The antibody covers a surface built from separate stretches of the target chain: the N-terminal tail, a leucine-bearing helix with the loop that follows it, and a mixed strand-and-loop patch near the C-terminus. Loops carrying a lysine and a valine border this area. The target is an RlpA-like protein double-psi beta-barrel domain-containing protein from Agaricomycetes, and the sequence shown may be one domain of it.

Target sequence: MSSHFSHFTLQLIVPLAGLGACGIVNKDTDYIAAVSHLLFDNYPGYKGGNPNNNPMCGRKVTATYKGKSVTVALTDRCEGCAVTDLDFSPSAFNQLADFALGRLSGVTWVWN

The binder is an antibody Fv, its heavy and light chains marked H: and L:. Residues are numbered sequentially along each chain, not by an antibody scheme.

Starting binder: VH: QVQLVQSGAEVKKPGASVKVSCKASGYTFTDRNMHWVRQAPGQGLEYMGWIIPLVDLTNYAQKFQGRVTMTRDTSISTVYMEVRRLRSDDTAVYYCATDEGVDFVWGQGTLVTVSS VL: DIVMTQSPSSLSASVGDRVTITCRASQNIYDDLHWYQHEPGKAPKLLIYAADDLQGGVTSRFSGSGSGTDFTLTISTLQPEDFATYYCLQSVTDISTFGGGTKVDIK

Predicted starting complex, target first:
């Protein structure tokens, strides 16, 4: 379980749809998120080079906000994120709160 | 239960270094981040920095850049925090803390006294 | 690092008083502002997270408000157990920062 003062941001650093760092075509209706480049680039077993080969790719996390939870697969890298930020797809964000809010404070998340 | 147990009190002279240990139990060590906070006598809480044991990544508050080093040994679930070139104003109780939801679980604190 | 300016640094109050404490951030921190109560010899206790969310198990006499750069902790009716030092903490950036603290003393 890895969490602290986590938050989500409205800044979607990768298109809501399209090819992400893991080589997967991401869709807004998928339950997915991007992690910070700091976690992505230093993930155990990742040797640099082709980002599709990062062992983080496809790993799941569960985020919790005010008693609501969503499980997402990590499929992308966020250049502009703070180290523990997650950038959710709209469908995943909406499981926690109205997407129009854009940014949530007090979200925690854990590796599955 | 999540628990952090720190090494014992230290007395040091100015110019020396101190290395405080923080042993974690009750959770998977690489699943949570570790923070260090200190409090000098009569002063407020001061955030020092963090380590992410999973990826061995650290960052330090600007005041401590170049003087503080945090490391970890995953085989014994332990984080270390070292302060070099100690000054009298480094006298403080040093706390490790790990994430627990939106809150922290705190170690018991380690008094480091720097006196000539 | 973001500078958190907490006011006042100390205050004297009586049981039953309404107490307000403020924090000002040197830049926008949205609502990533948390309030802690600290008594010597004990671990800091989280009261309010994300500016206005009450931590479970914390009495509703405590409330938080604000966003952006200006934040307030309010104790509606001060009780004997509330005499302590209070800290704000911002967590928007990789390096969190505490305010300087507010000591609440008995009058």
């Amino acid at each position: 379980m890895s969490s602290h003062f986590s938050h989500f941001t409205l800044q979607l650093i990768v298109p809501l749809a399209g090819l992400g760092a893991c080589g997967i075509v991401n869709k807004d209706t998928d339950y997915i998120a991007a992690v910070s480049h700091l976690l992505f680039d230093n993930y155990p077993g990742y040797k640099g080079g082709n980002p599709n080969n990062n062992p983080m790719c496809g790993r799941k996390v569960t985020a919790t906000y005010k008693g609501k939870s969503v499980t997402v697969a990590l499929t992308d890298r966020c250049e502009g994120c703070a180290v523990t930020d997650l950038d959710f797809s709209p469908s995943a964000f909406n499981q926690l709160a109205d997407f129009a809010l854009g940014r949530l404070s007090g979200v925690t998340w854990v590796w599955n | 239960q999540v628990q952090l147990v720190q090494s014992g009190a230290e007395v040091k002279k100015p110019g020396a270094s101190v290395k405080v240990s923080c042993k974690a139990s009750g959770y998977t060590f690489t699943d949570r981040n570790m923070h260090w906070v200190r409090q000098a006598p009569g002063q407020g809480l001061e955030y020092m920095g963090w380590i992410i044991p999973l990826v061995d990544l650290t960052n330090y508050a600007q005041k401590f850049q170049g003087r503080v080093t945090m490391t970890r040994d995953t085989s014994i679930s332990t984080v270390y925090m070292e302060v070099r070139r100690l000054r009298s104003d480094d006298t403080a109780v040093y706390y490790c803390a790990t994430d627990e939801g939106v809150d922290f679980v705190w170690g018991q604190g380690t008094l480091v006294t720097v006196s000539s | 690092d973001i500078v958190m300016t907490q006011s006042p640094s100390s205050l004297s109050a009586s049981v039953g008083d309404r107490v307000t404490i403020t924090c000002r951030a040197s830049q926008n921190i949205y609502d990533d502002l948390h309030w802690y109560q600290h008594e010597p010899g004990k671990a800091p206790k989280l009261l309010i997270y994300a500016a206005d969310d009450l931590q479970g198990g914390v009495t509703s006499r405590f409330s938080g408000s604000g966003s952006g750069t200006d934040f307030t902790l309010t104790i509606s009716t001060l009780q004997p157990e509330d005499f302590a030092t209070y800290y704000c903490l911002q967590s928007v950036t990789d390096i969190s920062t505490f305010g300087g603290g507010t000591k609440v003393d008995i009058k």

All structures here are modelled, and every effect on binding is a computer prediction, not a measurement.

In the starting model, CDR-H2 lies over the helix and its following loop, with H:Leu54 packed on target Pro44 and Trp111. CDR-H1 and CDR-H3 meet the N-terminal tail. The light chain reaches target Arg103, Ser105 and Lys66, largely through acidic residues. Each candidate below is compared with the running best, which at first is this starting binder.

## Candidate 1: L:Asp31 and L:Tyr49

Incorporating L:aspartate 31 to phenylalanine and L:tyrosine 49 to threonine is predicted to reduce affinity greatly. In the running best, L:Asp31 in CDR-L1 hydrogen-bonds to target Ser105, while framework L:Tyr49 only grazes Gly106. The model finds no reliable placement for the new pair. Phenylalanine's side chain cannot hydrogen-bond, which may contribute, but the two replacements are not separated. The running best stays.

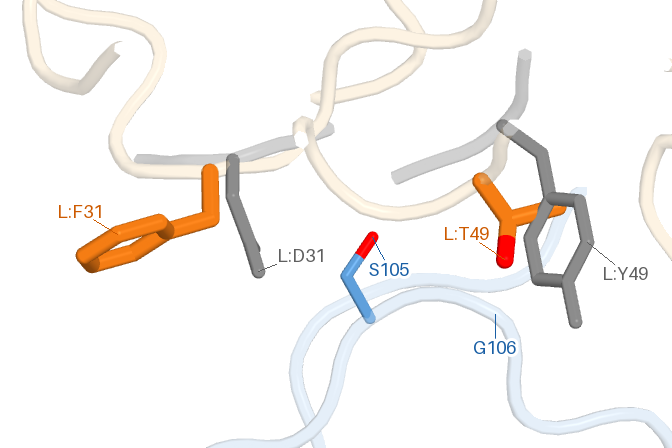
L:aspartate 31 to phenylalanine and L:tyrosine 49 to threonine, with the old side chains gray, the new ones orange, and target Ser105 and Gly106 blue. Each close-up shows one of several predicted models, with close polar atoms joined by dashes; the discussion ignores those that don't recur across predictions.

## Candidate 2: H:Ile52 and H:Gly101

When introduced into this binder, H:isoleucine 52 to valine with H:glycine 101 to leucine is predicted to impair binding severely. H:Ile52, in CDR-H2, packs on target Leu39 and Val83; H:Gly101, in CDR-H3, lies lightly against Ser3, His4 and Thr108. The candidate has no dependable pose. Leucine's added bulk at the glycine position is a plausible cause, though the valine may matter too. The running best is unchanged.

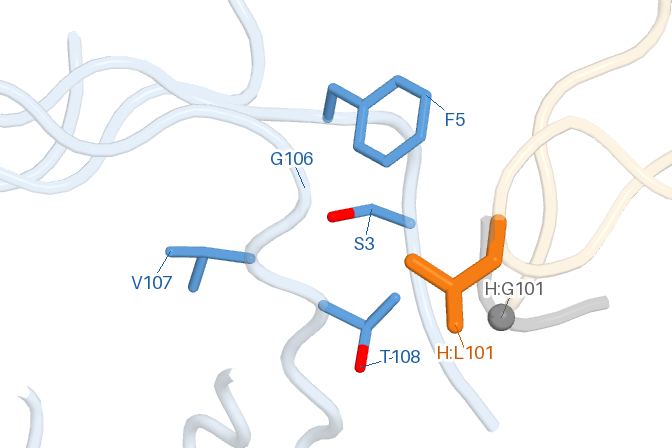
H:glycine 101 to leucine, with target Ser3, Phe5, Gly106, Val107 and Thr108.

## Candidate 3: H:Asp31 and H:Asp99

Against the target, H:aspartate 31 to glutamine plus H:aspartate 99 to arginine makes for a much worse binder, by prediction. H:Asp31 in CDR-H1 packs on target Met1, and H:Asp99 in CDR-H3 packs on Ser3. Neither contact can be traced in the candidate, whose docking is uncertain. Together the replacements remove two negative charges and add a positive one, a change this surface may not accept. The running best is kept.

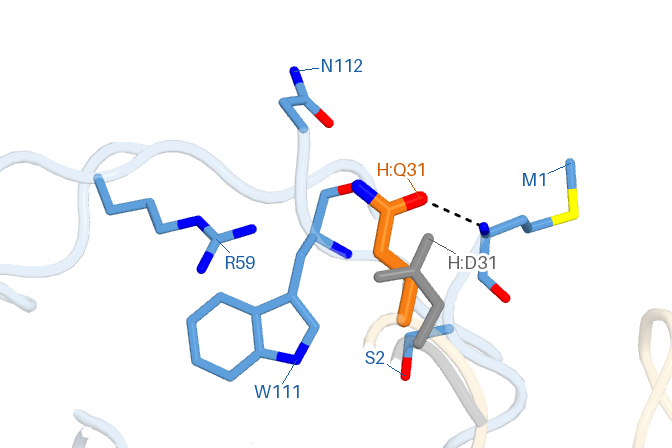
H:aspartate 31 to glutamine, with target Met1, Ser2, Arg59, Trp111 and Asn112.

## Candidate 4: H:Arg32 and H:Gly101

Record for H:arginine 32 to lysine with H:glycine 101 to lysine. Predicted outcome: large loss of affinity. H:Arg32 in CDR-H1 has only light contact with target Ser2, and H:Gly101 again sits lightly by Ser3, His4 and Thr108. No trustworthy pose emerges. The first replacement keeps the positive charge, so the long, charged side chain replacing glycine is the likelier problem, but this remains an inference. The running best stands.

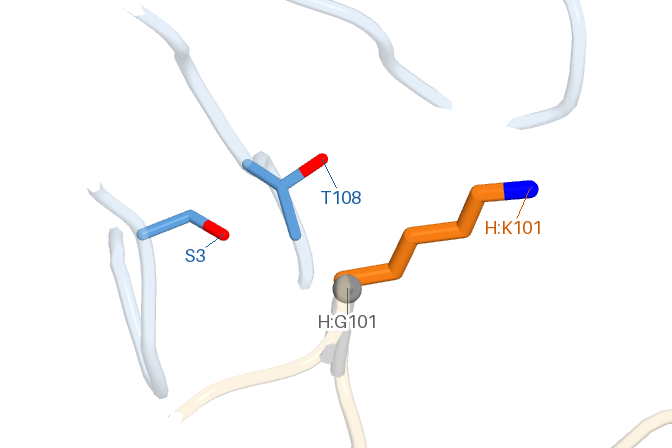
H:glycine 101 to lysine, with the variant laid onto the earlier design's pose beside target Ser3 and Thr108.

## Candidate 5: H:Asp31 and H:Leu57

Incorporating H:aspartate 31 to tyrosine and H:leucine 57 to phenylalanine is predicted to reduce affinity greatly. H:Asp31 packs on target Met1, and H:Leu57, in CDR-H2, packs on Leu38 of the helix. The new aromatic residues have no reliably modelled contacts. Both are larger than what they replace, so crowding is possible at either site. The running best does not change.

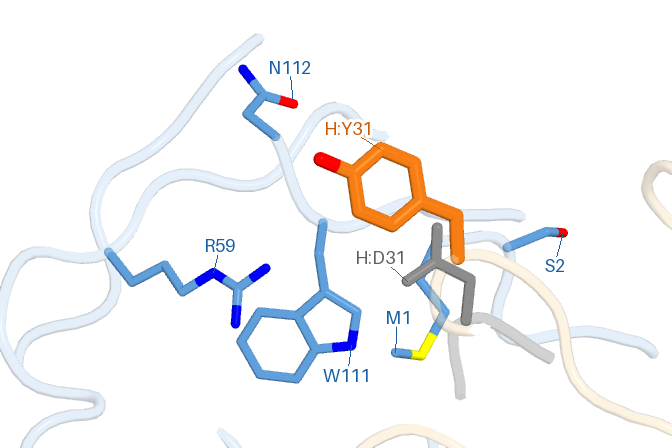
H:aspartate 31 to tyrosine, with target Met1, Ser2, Arg59, Trp111 and Asn112.

## Candidate 6: L:Asp31 and L:Tyr49

When introduced into this binder, L:aspartate 31 to glutamate with L:tyrosine 49 to arginine is predicted to impair binding. L:Asp31 gives up its hydrogen bond to target Ser105, and L:Tyr49 its light touch on Gly106; neither new residue makes a lasting contact. The pose moves, and the salt bridge to target Lys66 passes from L:Asp53 to L:Asp52. Since glutamate is also acidic, negative charge alone does not seem to secure the Ser105 contact. The running best is retained.

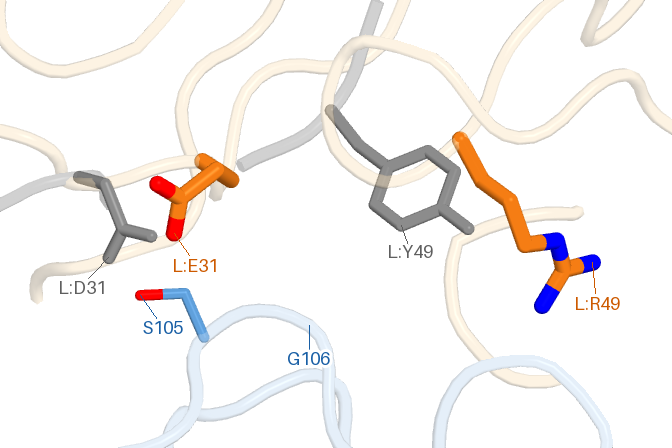
L:aspartate 31 to glutamate and L:tyrosine 49 to arginine, with target Ser105 and Gly106.

## Candidate 7: H:Gly101 and H:Val102

Against the target, H:glycine 101 to aspartate plus H:valine 102 to isoleucine makes for a worse binder, by prediction. H:Gly101 has light contact with target Ser3, His4 and Thr108; aspartate has only Ser6 and Thr108. Isoleucine keeps valine's packing on Gly106 and adds Thr108. The extra packing does not rescue the pair, perhaps because aspartate puts bulk and charge where glycine had neither. The running best remains.

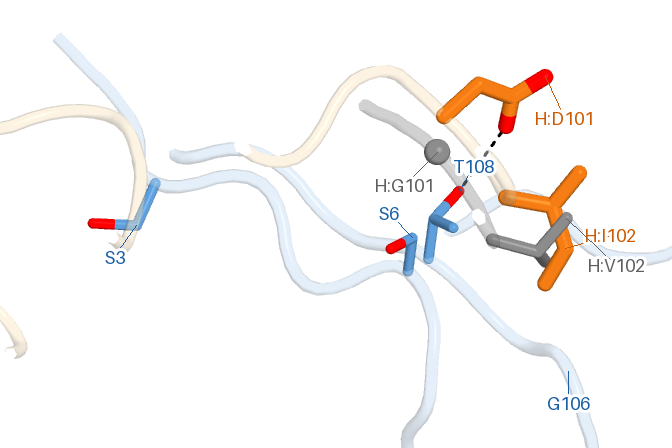
H:glycine 101 to aspartate and H:valine 102 to isoleucine, with target Ser3, Ser6, Gly106 and Thr108.

## Candidate 8: L:Tyr30 and L:Tyr49

Record for L:tyrosine 30 to isoleucine with L:tyrosine 49 to aspartate. Predicted outcome: large loss of affinity. L:Tyr30 in CDR-L1 packs on target Arg103, and L:Tyr49 lies near Gly106. The model cannot place the candidate with confidence. Two aromatic rings are lost at once, and the one facing arginine may be missed, although the aspartate could equally be responsible. The running best carries on.

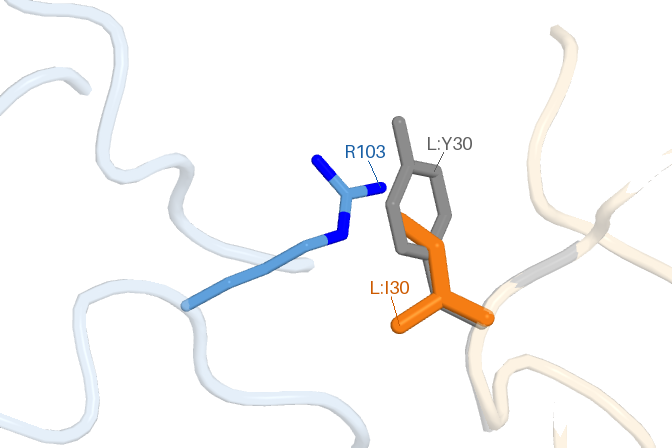
L:tyrosine 30 to isoleucine, with the variant laid onto the earlier design's pose beside target Arg103.

## Candidate 9: H:Asp31 and L:Asp94

Incorporating H:aspartate 31 to tyrosine and L:aspartate 94 to tryptophan is predicted to reduce affinity greatly. H:Asp31 packs on target Met1, while L:Asp94 in CDR-L3 brushes Ala82 and Val83. Neither new side chain has a dependable position. Both replacements trade a small acid for a large aromatic, so lost charge and added size are both possible causes. The running best is not replaced.

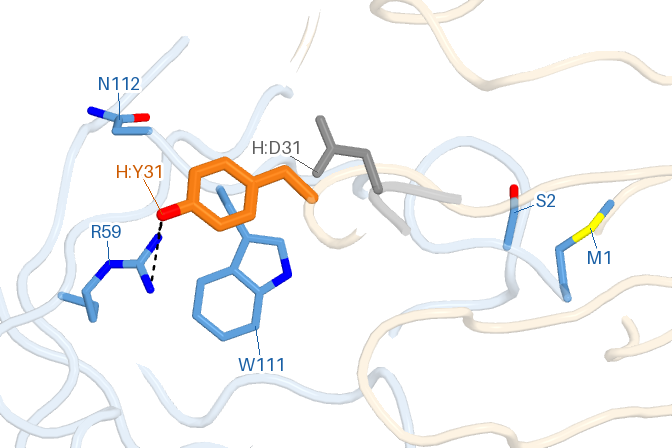
H:aspartate 31 to tyrosine, with target Met1, Ser2, Arg59, Trp111 and Asn112.

## Candidate 10: L:Asp53

When introduced into this binder, L:aspartate 53 to isoleucine is predicted to improve binding. In CDR-L2, aspartate forms a salt bridge with target Lys66; isoleucine packs on that same lysine instead. Elsewhere, H:Asn33 now packs on Met1, and the backbone of H:Gly101 hydrogen-bonds to Ser2. Isoleucine can pack against the carbon chain of lysine, which may offset the lost charge pair. This candidate becomes the running best.

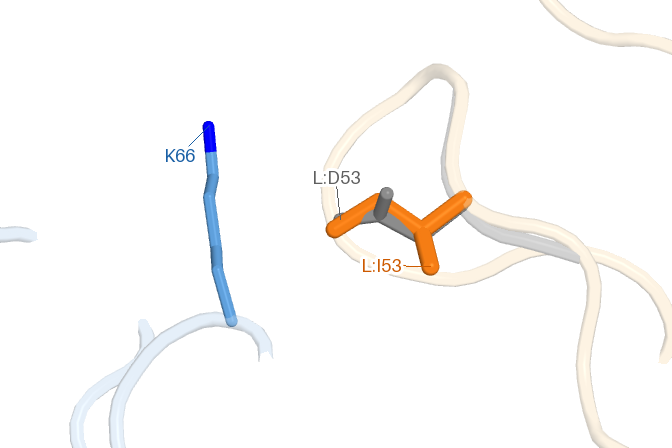
L:aspartate 53 to isoleucine at target Lys66, with the old binder laid onto the new pose.

## Candidate 11: H:Asp31 and L:Ile95

Against the target, H:aspartate 31 to tyrosine plus L:isoleucine 95 to glutamate makes for a much worse binder, by prediction. In the new running best, H:Asp31 has slight contact with target Met1, Ser2 and Trp111, and L:Ile95 in CDR-L3 has no lasting contact. The candidate's pose is unreliable. Tyrosine's size may again be unwelcome, but glutamate also brings a new charge. The running best, with L:Ile53, stays.

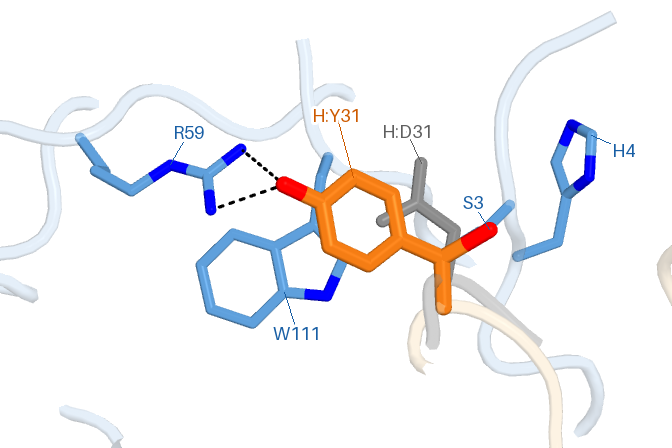
H:aspartate 31 to tyrosine, with target Ser3, His4, Arg59 and Trp111.

## Candidate 12: H:Asn33 and L:Ser91

Record for H:asparagine 33 to methionine with L:serine 91 to histidine. Predicted outcome: gain of affinity. In CDR-H1, asparagine packs on target Met1, whereas methionine only skims Ser2 and Thr84. In CDR-L3, serine's side chain hydrogen-bonds to the backbone of His4; histidine has no stable contact. These local contacts do not explain the gain, and neither replacement can claim it alone. Both are carried forward in the new running best.

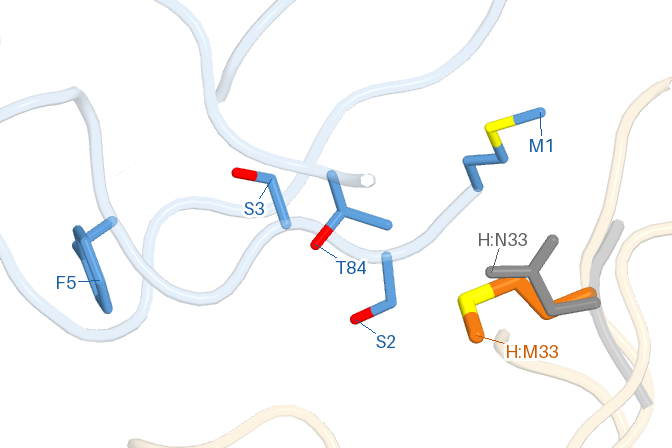
H:asparagine 33 to methionine, with target Met1, Ser2, Ser3, Phe5 and Thr84.

## Candidate 13: H:Val55 and L:His91

Incorporating H:valine 55 to methionine and L:histidine 91 to serine is predicted to boost affinity. In CDR-H2, valine packs on target Leu39 and Asn42; methionine keeps both and adds Tyr43 and Trp111. The restored L:Ser91 packs on Phe8. The pose shifts: L:Tyr30 and L:Asp32 engage Arg103, and L:Asp31 hydrogen-bonds to Ser105, while H:Asp31 loses its salt bridge with Arg59 and packing on Trp111, and H:Ile52 leaves Val83. Methionine's longer side chain plausibly helps, but the effects are not separated. This pair joins the running best.

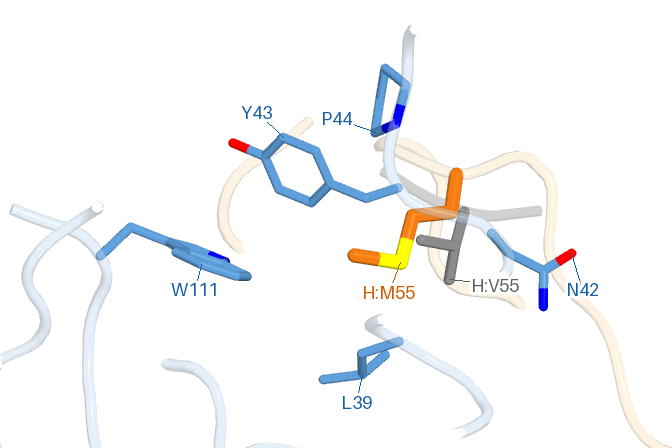
H:valine 55 to methionine, with target Leu39, Asn42, Tyr43, Pro44 and Trp111.

## Candidate 14: H:Arg32 and H:Gly101

When introduced into this binder, H:arginine 32 to leucine with H:glycine 101 to alanine is predicted to impair binding severely. H:Arg32 now packs on and hydrogen-bonds to target His4; leucine keeps only the packing. Alanine's backbone gains a hydrogen bond to Ser6, where glycine merely touched His4 and Thr108. Loss of arginine's polar contact may outweigh that gain, though alanine's share is unknown. The running best holds.

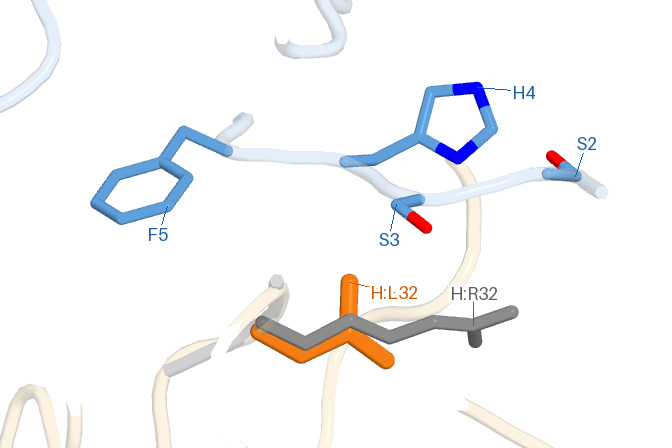
H:arginine 32 to leucine, with target Ser2, Ser3, His4 and Phe5.

## Candidate 15: L:Tyr30

Against the target, L:tyrosine 30 to tryptophan makes for an essentially unchanged binder, by prediction. Both residues pack on target Arg103 from CDR-L1. An aromatic ring may be what matters here, with tryptophan's extra size bringing no clear benefit. The running best keeps its tyrosine.

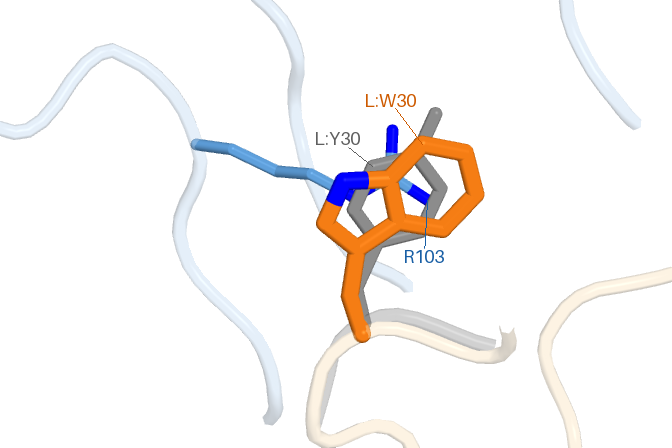
L:tyrosine 30 to tryptophan, with target Arg103.

## Candidate 16: H:Val102 and L:Ala50

Record for H:valine 102 to tryptophan with L:alanine 50 to aspartate. Predicted outcome: large loss of affinity. Tryptophan packs on target His4, Gly106 and Thr108, where valine has light contact with His7, Gly106 and Thr108. L:Ala50, in CDR-L2, exchanges packing on Ser105 for faint contact with Lys66 and Gly106. L:Asp32 gains packing on Ser105, but L:Tyr30 leaves Arg103, L:Tyr49 leaves Gly106, and L:Asp94 loses its hydrogen bond to the backbone of Val83. Tryptophan's bulk may disturb the light chain's fit, though the aspartate could do so too. The running best survives intact.

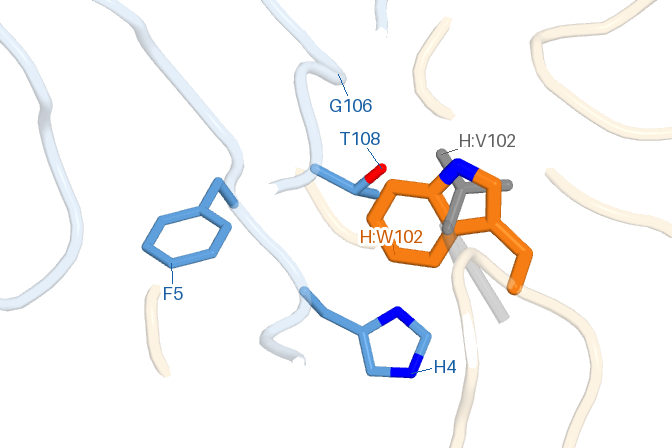
H:valine 102 to tryptophan, with target His4, Phe5, Gly106 and Thr108.

## Candidate 17: H:Leu54 and H:Phe104

Incorporating H:leucine 54 to isoleucine and H:phenylalanine 104 to glutamine is predicted to reduce affinity greatly. In CDR-H2, leucine packs on target Pro44 and Trp111; isoleucine keeps only Pro44. In CDR-H3, phenylalanine packs on His7, and glutamine finds no stable partner. H:Met55 gains Pro44, but L:Asp31 loses its hydrogen bond to Ser105. Less nonpolar contact at both sites may account for the drop, in unknown shares. The running best is still the reference.

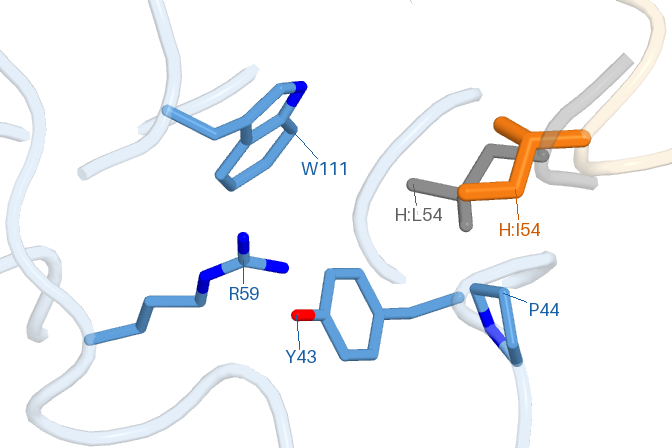
H:leucine 54 to isoleucine, with target Tyr43, Pro44, Arg59 and Trp111.

## Candidate 18: H:Leu54

When introduced into this binder, H:leucine 54 to glutamate is predicted to impair binding severely. Glutamate still packs on target Pro44 but loses Trp111, and H:Met55 again gains Pro44. As the only replacement, it ties the loss to this position. A charged side chain is probably a poor match for proline and tryptophan. The running best is not displaced.

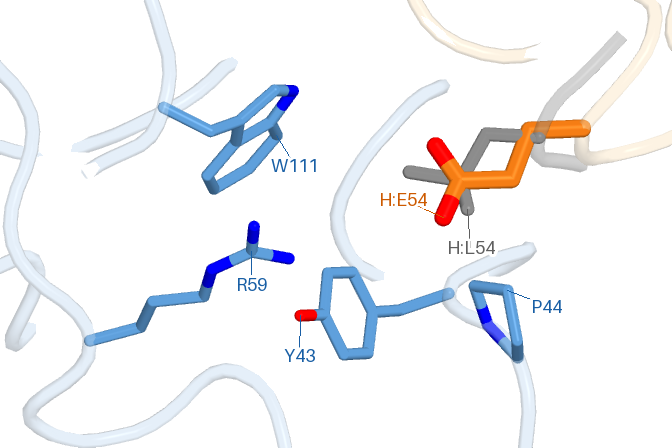
H:leucine 54 to glutamate, with target Tyr43, Pro44, Arg59 and Trp111.

## The overall best and what the target wants

The overall best is candidate 13, predicted to bind far better than the starting binder. It carries H:Met33, H:Met55 and L:Ile53, with L:91 back to its original serine.

Final binder: VH: QVQLVQSGAEVKKPGASVKVSCKASGYTFTDRMMHWVRQAPGQGLEYMGWIIPLMDLTNYAQKFQGRVTMTRDTSISTVYMEVRRLRSDDTAVYYCATDEGVDFVWGQGTLVTVSS VL: DIVMTQSPSSLSASVGDRVTITCRASQNIYDDLHWYQHEPGKAPKLLIYAADILQGGVTSRFSGSGSGTDFTLTISTLQPEDFATYYCLQSVTDISTFGGGTKVDIK

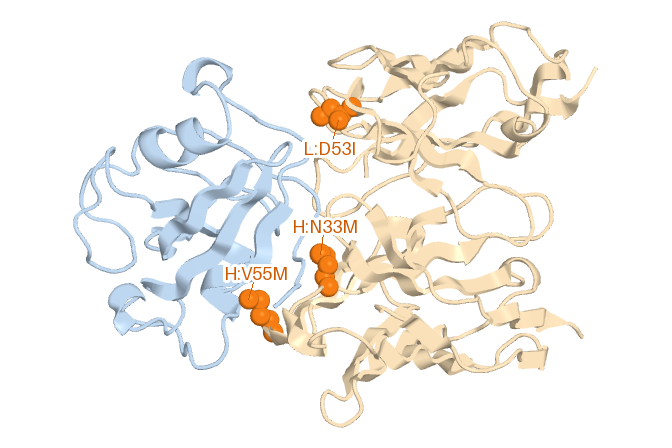
The whole final complex, with the target pale blue, the binder pale orange, and the side chains that differ from the start shown as orange spheres.

The predictions favor a nonpolar CDR-H2 over the helix and its following loop. H:Leu54 is the firmest case: glutamate alone is very damaging, and isoleucine also fails, though alongside a change at H:Phe104. Both lose target Trp111. Methionine at H:55 adds contacts there, but its benefit is not isolated, nor is that of methionine at H:33.

Facing the N-terminal tail, the predictions favor keeping H:Arg32, H:Asp99 and H:Gly101. Leucine, lysine, aspartate and alanine all fail at H:101, always with a partner, so the case for glycine is suggestive. Tyrosine or glutamine at H:Asp31 is best avoided, with the same doubt. At H:Val102, isoleucine and tryptophan add contacts without a predicted gain in either pair.

On the light chain, an aromatic residue at L:30 suits target Arg103, since tyrosine and tryptophan perform alike. L:Asp31 is worth keeping for Ser105, and L:Tyr49 beside it, although their effects are never separated. At L:53, isoleucine is predicted to be better than aspartate, and that replacement is tested alone: near Lys66, an acid is not automatically the best choice. L:91 remains open, because both serine and histidine appear in improved pairs.